# A helical minibinder on the strands and loops of Rpo8

The surface covered by this binder was a stretch of β-strands on Rpo8, a subunit of the DNA-directed RNA polymerase of Thermoprotei. Isoleucines gave the site a hydrophobic floor, with aromatic and charged side chains nearby in the strands and adjoining loops. The binder, a 74-residue minibinder, met it with two helices and a loop.

Target sequence: MSALDQSMGSPVGSEKTLYSRTSGYLEVRGKVTEVAKSLIPNVTIYSIDCGDIKIKFDVQSKLVRLNSGDEVVVTISKNMPNYERGVDFVAWGYVISLKQGESLFKMVISLWGYIVIVEATKQEFLYGFNFMDKVYFKISSKPNTSAGT

Starting binder sequence: MDKVMKAIKITANDVVALFLAQGGKREDVDEFEEDLEAILLRTLKYMGEDTPENKRRVRKLVKKEAEELREILQ

Predicted complex (target, then binder):
Amino acid sequence: MSALDQSMGSPVGSEKTLYSRTSGYLEVRGKVTEVAKSLIPNVTIYSIDCGDIKIKFDVQSKLVRLNSGDEVVVTISKNMPNYERGVDFVAWGYVISLKQGESLFKMVISLWGYIVIVEATKQEFLYGFNFMDKVYFKISSKPNTSAGT
Amino acid sequence: MDKVMKAIKITANDVVALFLAQGGKREDVDEFEEDLEAILLRTLKYMGEDTPENKRRVRKLVKKEAEELREILQ
């Protein structure tokens, strides 16, 4: 039984992102470190530092309003995640690149032309995500209290 | 290469669909063409695939999409 796809491999590394290796699911907590204007009008670029994972994404300025220093939870999942309407930002798109970049392992997601860049120090954080997979991208400014399980 | 343009084409289709869903009109197509090109060239750059050849392919795709929009939105 190559049971790791079922057993959740749980205590290796002891981090919440272990589930991404078994299910195409990544959930990380981080802090907004930069808010910048894009060269594209009405688009804001956010940078989020999650330690071993760094996330940069652009979004229409009116859809997401975050400030430097804000704490957020980022979820990237092949399945639709739970979300709170009016609080969470949720969008779906496609994995359009999986490469070893300057930060070791890089995944790029296109959300209808708006880009999410995920850079991870280890390949296992991006396990289960493949080129052209449909994925959901969620930003929450507070932890999901019911999803702790 | 095929992977690159596949990703670009799906991104382009999504952006075009959004333009139409938001009520884009024939008189809007010239500006949209410029916007679509900027979006797709930026996408190539973020993918690390912005070679001269891929940039040419993006520009060709953008002209094709704009021409089709002008025909549809007459």
């Amino acid at each position: 039984m190559s049971a790791l796809d079922q057993s959740m491999g749980s205590p290796v590394g002891s981090e919440k992102t272990l589930y991404s290796r078994t299910s195409g699911y990544l959930e990380v907590r981080g802090k907004v470190t930069e808010v910048a204007k894009s060269l594209i009008p009405n688009v804001t670029i956010y940078s989020i530092d999650c330690g071993d994972i760094k996330i940069k994404f652009d979004v229409q300025s009116k859809l997401v309003r975050l400030n430097s220093g804000d704490e957020v939870v980022v979820t990237i999942s092949k399945n639709m995640p739970n979300y709170e309407r009016g609080v969470d930002f949720v969008a779906w798109g496609y994995v359009i690149s999986l490469k070893q970049g300057e930060s070791l392992f890089k995944m790029v997601i296109s959300l209808w032309g708006y880009i999410v860049i995920v850079e991870a120090t280890k390949q296992e954080f991006l396990y289960g995500f493949n080129f052209m997979d449909k994925v959901y991208f969620k930003i929450s400014s507070k932890p999901n209290t019911s999803a702790g399980t | 290469m095929d992977k690159v343009m596949k990703a670009i084409k799906i991104t382009a289709n999504d952006v075009v669909a959004l333009f139409l869903a938001q009520g884009g009109k024939r008189e809007d197509v010239d500006e949209f063409e410029e916007d679509l090109e900027a979006i797709l060239l930026r996408t190539l750059k973020y993918m690390g695939e912005d070679t001269p050849e891929n940039k040419r392919r993006v520009r060709k795709l953008v002209k094709k999409e704009a021409e089709e929009l002008r025909e549809i939105l007459q």

All structures and binding outcomes here were computed, not measured.

At the start, binder helix 1 lay against target Tyr94, Ile96, Trp112, Phe131 and Met132, and its Thr11 hydrogen-bonded to target Ser110. Helix 2 covered target Ile96, Ile115 and Ile117. Salt bridges joined binder Arg42 to target Asp58 and binder Glu49 to target Lys99. In each round, a script made a change to the best design so far, called the incumbent, and the variant was compared with it.

## Charged binder residues around the hydrophobic floor

Round 1 brought p.Glu49Gln, which was predicted to hurt binding. Glu49, in the binder loop after helix 2, had rested against target Lys99 and formed a salt bridge with it. Glutamine has nearly the same shape but no charge, and the variant could not be placed on the target with confidence. The charge probably mattered, and the starting design stayed.

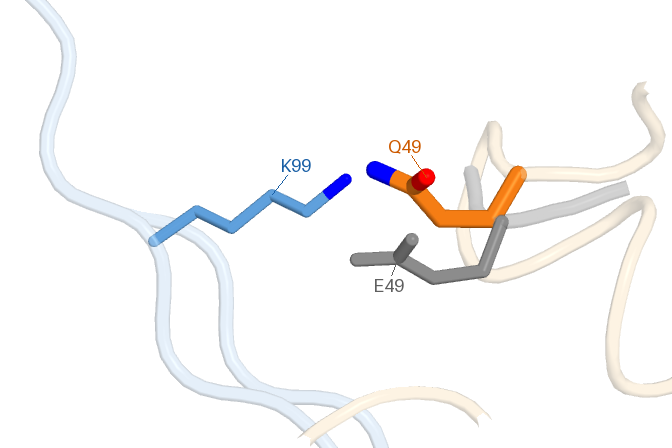
The p.Glu49Gln change, with the old side chain in gray, the new one in orange and target Lys99 in blue. In every panel, a dashed line is a polar contact in that particular model; the description keeps to bonds found in a majority of the models.

In round 2, the predicted binding outcome for p.Asp14Lys, compared with the incumbent, was a loss. Binder Asp14, on helix 1, had sat against target Trp112. Lysine reversed the charge and lengthened the side chain, and no reliable bound arrangement emerged to show which difference was responsible. Asp14 was kept.

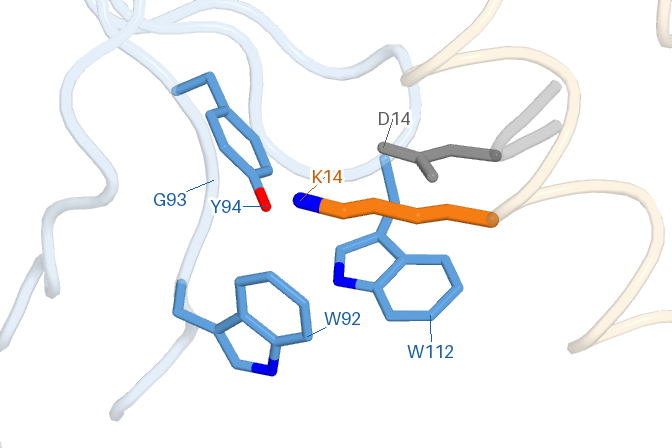
The p.Asp14Lys change beside target Trp92, Tyr94 and Trp112.

Round 3 weighed p.Arg42Asp against the incumbent, and its modelled binding was judged worse. From helix 2, binder Arg42 had paired with target Asp58 and hydrogen-bonded to the backbone of target Gly113. The variant's position on the target was uncertain, but placing one carboxylate near another would plausibly turn attraction into repulsion. The change was dropped.

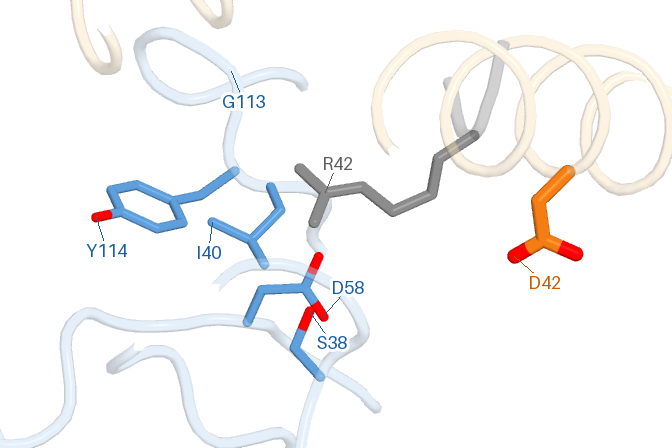
The p.Arg42Asp change with target Ser38, Ile40, Asp58 and Gly113.

## Helix 2 across the target's loops and strands

Round 4 introduced p.Asp35Arg; relative to the incumbent, predicted binding improved greatly. Binder Asp35, on helix 2, had made no consistent contact with the target, whereas arginine hydrogen-bonded to the backbone of target Pro41. A long side chain tipped with hydrogen-bond donors can reach a loop carbonyl in a way that aspartate cannot, which may explain the gain. Although binder Ala7 lost touch with target Phe131, this variant became the incumbent.

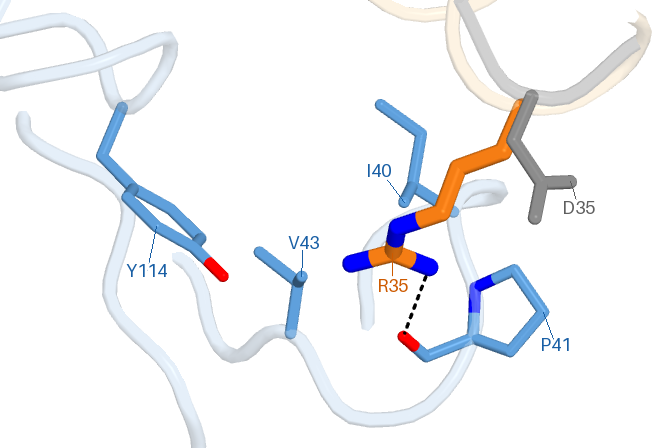
The p.Asp35Arg change near target Ile40, Pro41, Val43 and Tyr114.

Round 5 concerned p.Thr43Ser, which was predicted to hurt binding severely. Binder Thr43, on helix 2, had nestled against target Ile115, while serine only grazed target Ile96 and Ile115. Serine keeps threonine's hydroxyl but lacks its methyl group, so that small piece of nonpolar bulk probably filled space over the isoleucines. On helix 1, binder Lys6 also lost target Phe131 and Met132 as binder Ala7 regained Phe131. Thr43 stayed.

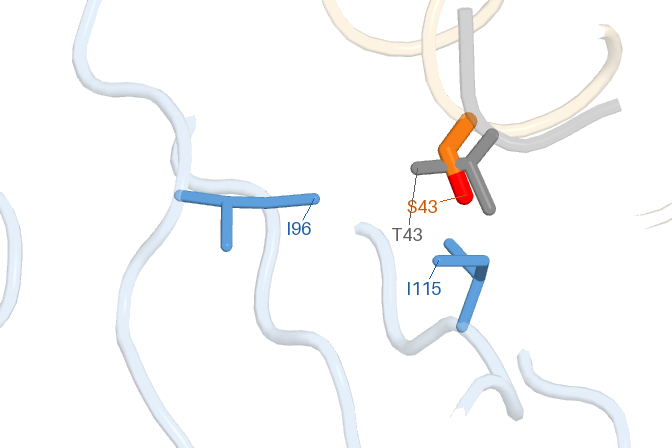
The p.Thr43Ser change with target Ile96 and Ile115.

For p.Arg42Thr in round 6, the computed binding outcome against the incumbent was a large loss. In this incumbent, binder Arg42 hydrogen-bonded to target Ser38 and lay along Ile40 while keeping its salt bridge to Asp58. Threonine is short and neutral, and presumably could not replace those interactions. The variant yielded no trustworthy model of the complex and was discarded.

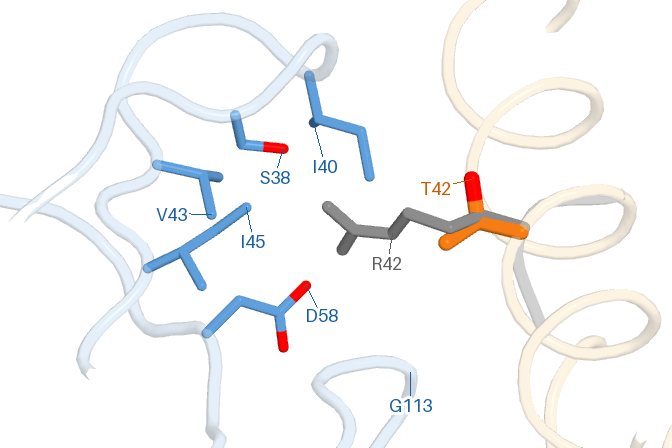
The p.Arg42Thr change among target Ser38, Ile40, Asp58 and Gly113.

## The Met132 patch and the Ile40 loop

The p.Ile10Tyr variant was compared with the incumbent in round 7, and its predicted binding was worse. Binder Ile10, on helix 1, had touched both Tyr94 and Met132 of the target, but tyrosine retained only Met132. Binder Lys6 again left target Phe131 and Met132, and binder Ala7 picked up Phe131. The large, flat ring seemed to fit this patch less well than a compact branched side chain, and Ile10 was retained.

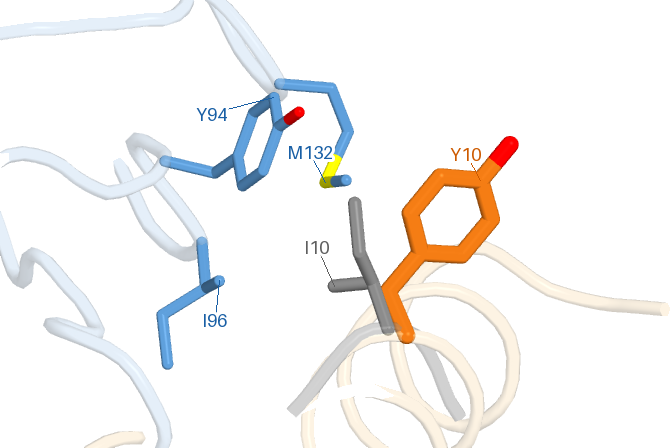
The p.Ile10Tyr change beside target Tyr94, Ile96 and Met132.

Round 8 introduced p.Arg42Gln; relative to the incumbent, modelled binding deteriorated sharply. Where binder Arg42 had engaged target Ser38, Ile40 and Asp58, the glutamine variant had no dependable placement. Glutamine is fairly long and can donate hydrogen bonds, so polarity alone appeared insufficient. Like aspartate and threonine, it lacked a positive charge to offer target Asp58. The incumbent stood.

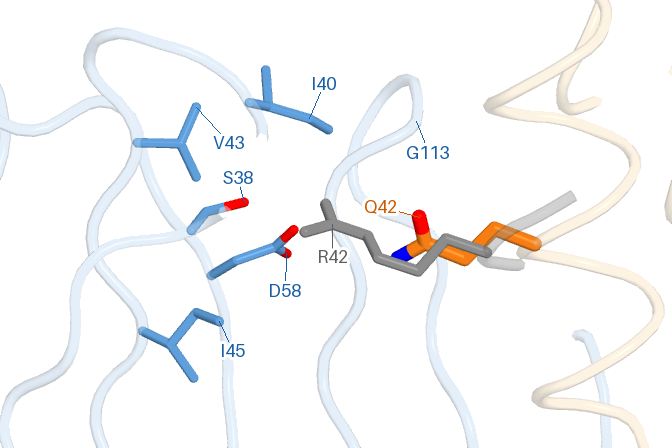
The p.Arg42Gln change with target Ser38, Ile40, Asp58 and Gly113.

Round 9 turned to p.Ala38Leu, which was predicted to help binding. Binder Ala38, on helix 2, had no lasting contact with the target, while leucine reached just far enough to brush target Leu39 and Ile40. A little extra hydrophobic burial may have contributed, although such light contact explained the gain only weakly. Leu38 joined Arg35 in the new incumbent.

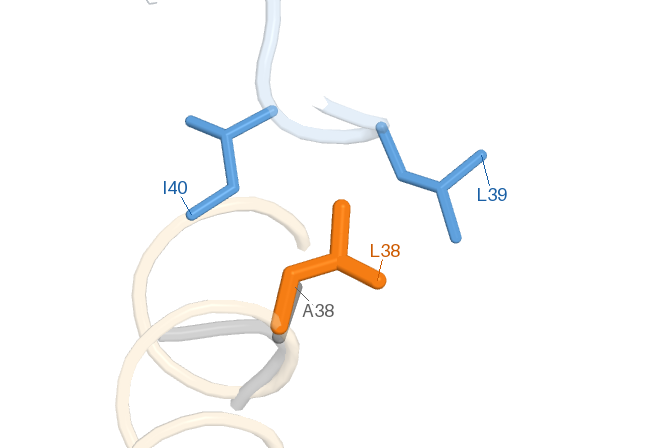
The p.Ala38Leu change next to target Leu39 and Ile40.

## The start of helix 1 and the end of helix 2

The predicted binding outcome for p.Lys3Glu in round 10, with the incumbent as reference, was a loss. Both side chains, near the start of binder helix 1, leaned on target Phe131, and binder Ala7 even regained contact with that ring. The contacts therefore did not explain the cost of reversing this charge. Lys3 stayed.

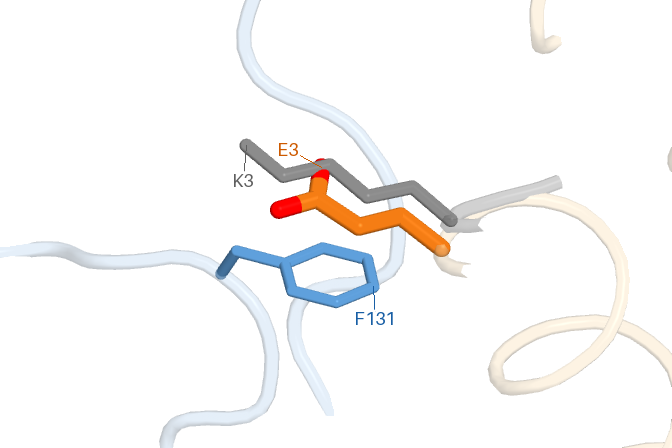
The p.Lys3Glu change beside target Phe131.

Round 11 set p.Glu49Pro against the incumbent, and its computed binding was judged far worse. The binder loop gave up its salt bridge to target Lys99, and proline found no stable partner. The binder also shifted on the target, separating binder Lys6 from target Met132, binder Arg35 from the target Pro41 backbone, and binder Ile39 from target Ile40. As with glutamine, the missing charge was a likely cause, and proline's restricted backbone may have added to the damage. Glu49 was kept.

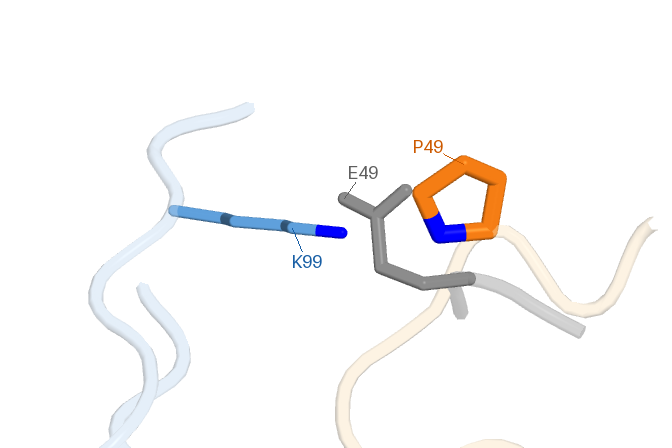
The p.Glu49Pro change with target Lys99.

Round 12 introduced p.Tyr46Asp; relative to the incumbent, expected binding deteriorated. Either residue at this position on binder helix 2 made a backbone hydrogen bond to target Lys106 and touched target Ile115 and Ile117. The partners alone thus gave no explanation. Chemistry suggested one: an aromatic ring covers isoleucines well, whereas a carboxylate pays to shed water beside them. Tyr46 remained.

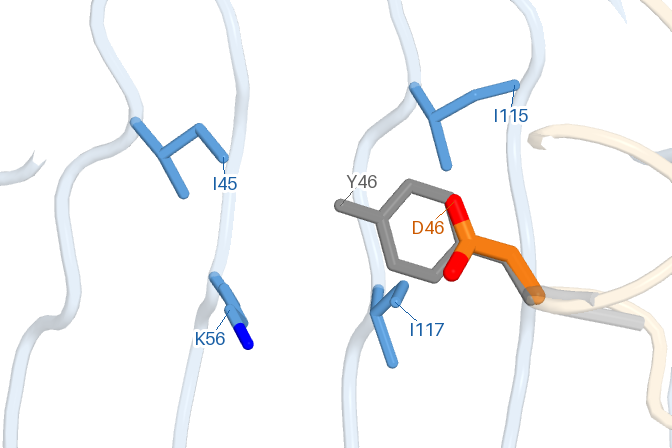
The p.Tyr46Asp change among target Ile45, Lys56, Ile115 and Ile117.

## Around target Trp112 and Gly113

Round 13 brought p.Asp14Tyr, which was predicted to hurt binding badly. Binder Asp14 had touched only target Trp112, whereas tyrosine lay against target Trp92, Tyr94 and Trp112 and hydrogen-bonded to Tyr94. These richer contacts did not account for the result, a reminder that added contact need not mean a better design. Both lysine and tyrosine had added bulk and removed the negative charge, so a small or acidic residue may have been preferred here. The change was rejected.

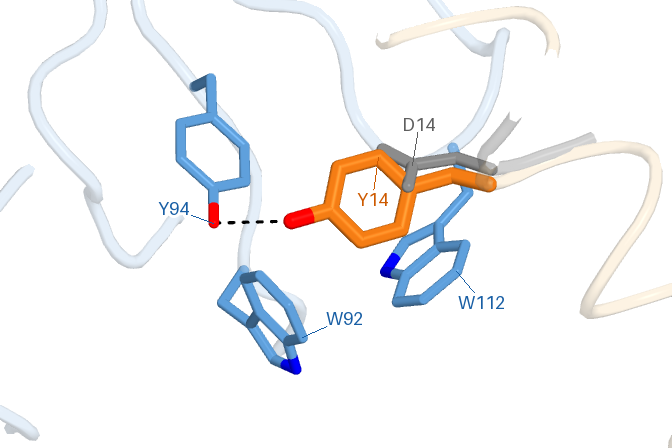
The p.Asp14Tyr change with target Trp92, Tyr94 and Trp112.

For p.Arg42Lys in round 14, the modelled binding outcome against the incumbent was a gain. Binder Lys42 preserved the salt bridge to target Asp58 and the contact with Ile40. It also settled against Asp58 and hydrogen-bonded to the backbone of target Gly113 instead of to Ser38, while binder Ile39 lost contact with target Ile40. Taken together, the variants at position 42 suggested that positive charge was the main requirement, with lysine's smaller tip perhaps fitting better in this setting. Lys42 was carried forward with Arg35 and Leu38.

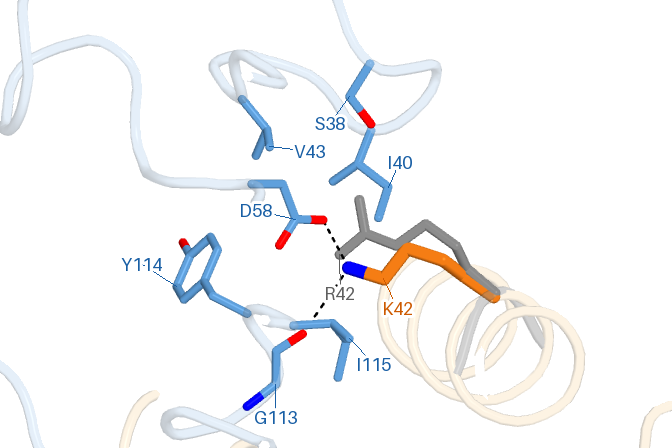
The p.Arg42Lys change among target Ser38, Ile40, Asp58 and Gly113.

## The Phe131 and Pro41 loops

In round 15, p.Lys6Gln was assessed against the incumbent, and its predicted binding was worse. Binder Lys6, on helix 1, had stretched across target Phe131 and Met132, but glutamine kept only Phe131. Lysine's hydrocarbon stem can serve as a nonpolar surface, and glutamine probably offered too little of it. Binder Glu49 gained close contact with target Lys99, but the incumbent held.

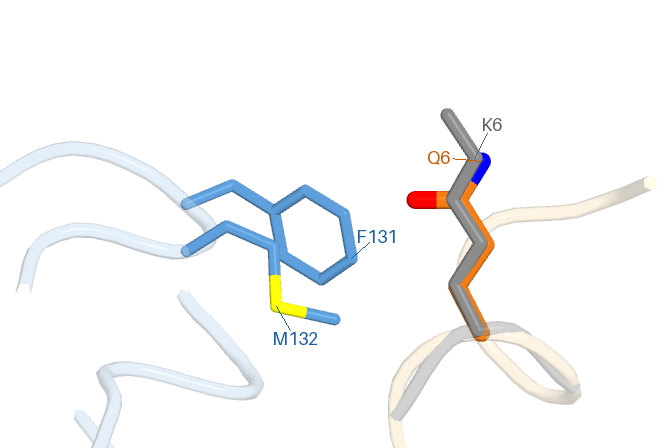
The p.Lys6Gln change beside target Phe131 and Met132.

Round 16 introduced p.Arg35Ile; relative to the incumbent, computed binding deteriorated. Isoleucine rested against target Pro41 but could not make arginine's hydrogen bond to its backbone. Binder Ile39 regained target Ile40, while binder Lys42 lost its hydrogen bond to target Gly113. As the comparison with aspartate had also suggested, a long hydrogen-bond donor seemed to suit this position. Arg35 stayed.

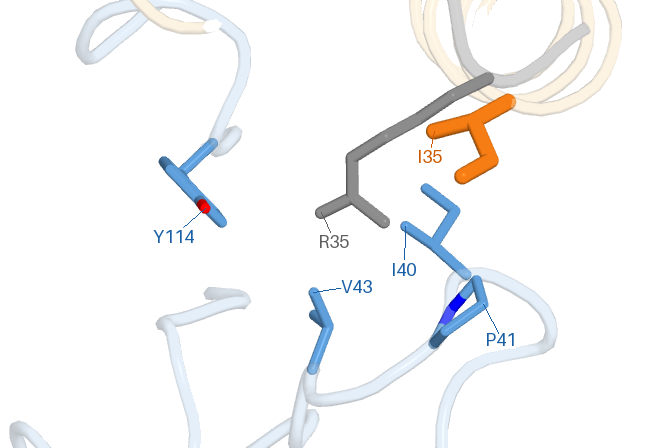
The p.Arg35Ile change near target Ile40, Pro41, Val43 and Tyr114.

## The interface as a whole

The best design carried p.Asp35Arg/p.Ala38Leu/p.Arg42Lys, all on helix 2. It was predicted to bind far better than the starting design, and its interface was modelled with confidence.

Final binder sequence: MDKVMKAIKITANDVVALFLAQGGKREDVDEFEERLELILLKTLKYMGEDTPENKRRVRKLVKKEAEELREILQ

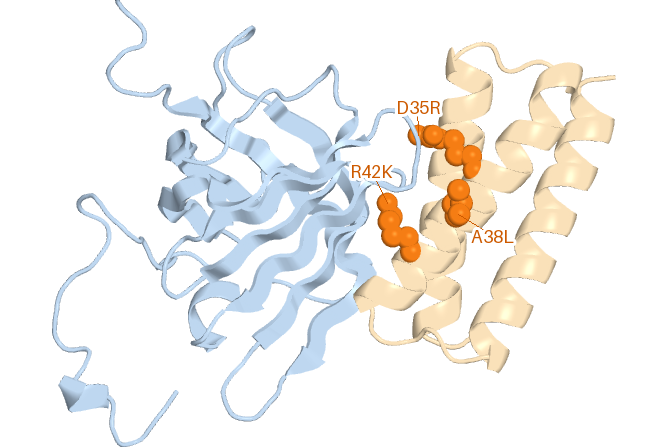
The final complex, with the target in pale blue, the binder in pale orange and the side chains that differ from the start as orange spheres.

The predictions favored a binder that covered the target's isoleucines with nonpolar surface, including the methyl-bearing Thr43 and the aromatic Tyr46. On helix 1 they favored a branched aliphatic residue at position 10, lysines at 3 and 6 against target Phe131, and the small, acidic Asp14 beside target Trp112. Binder Ala7, Thr11, Ile39 and Met47 also belonged to the final interface, but were never varied.

Around that core, the predictions favored a positive charge at binder position 42, preferably lysine, for target Asp58, and glutamate at 49 for target Lys99. Toward the target loop bearing Ile40 and Pro41, they favored a long hydrogen-bond donor at 35 and leucine at 38. They counted against removing either salt bridge, putting proline at 49, trimming position 43, placing an acid at 3 or 46, and adding a bulkier side chain at 10 or 14.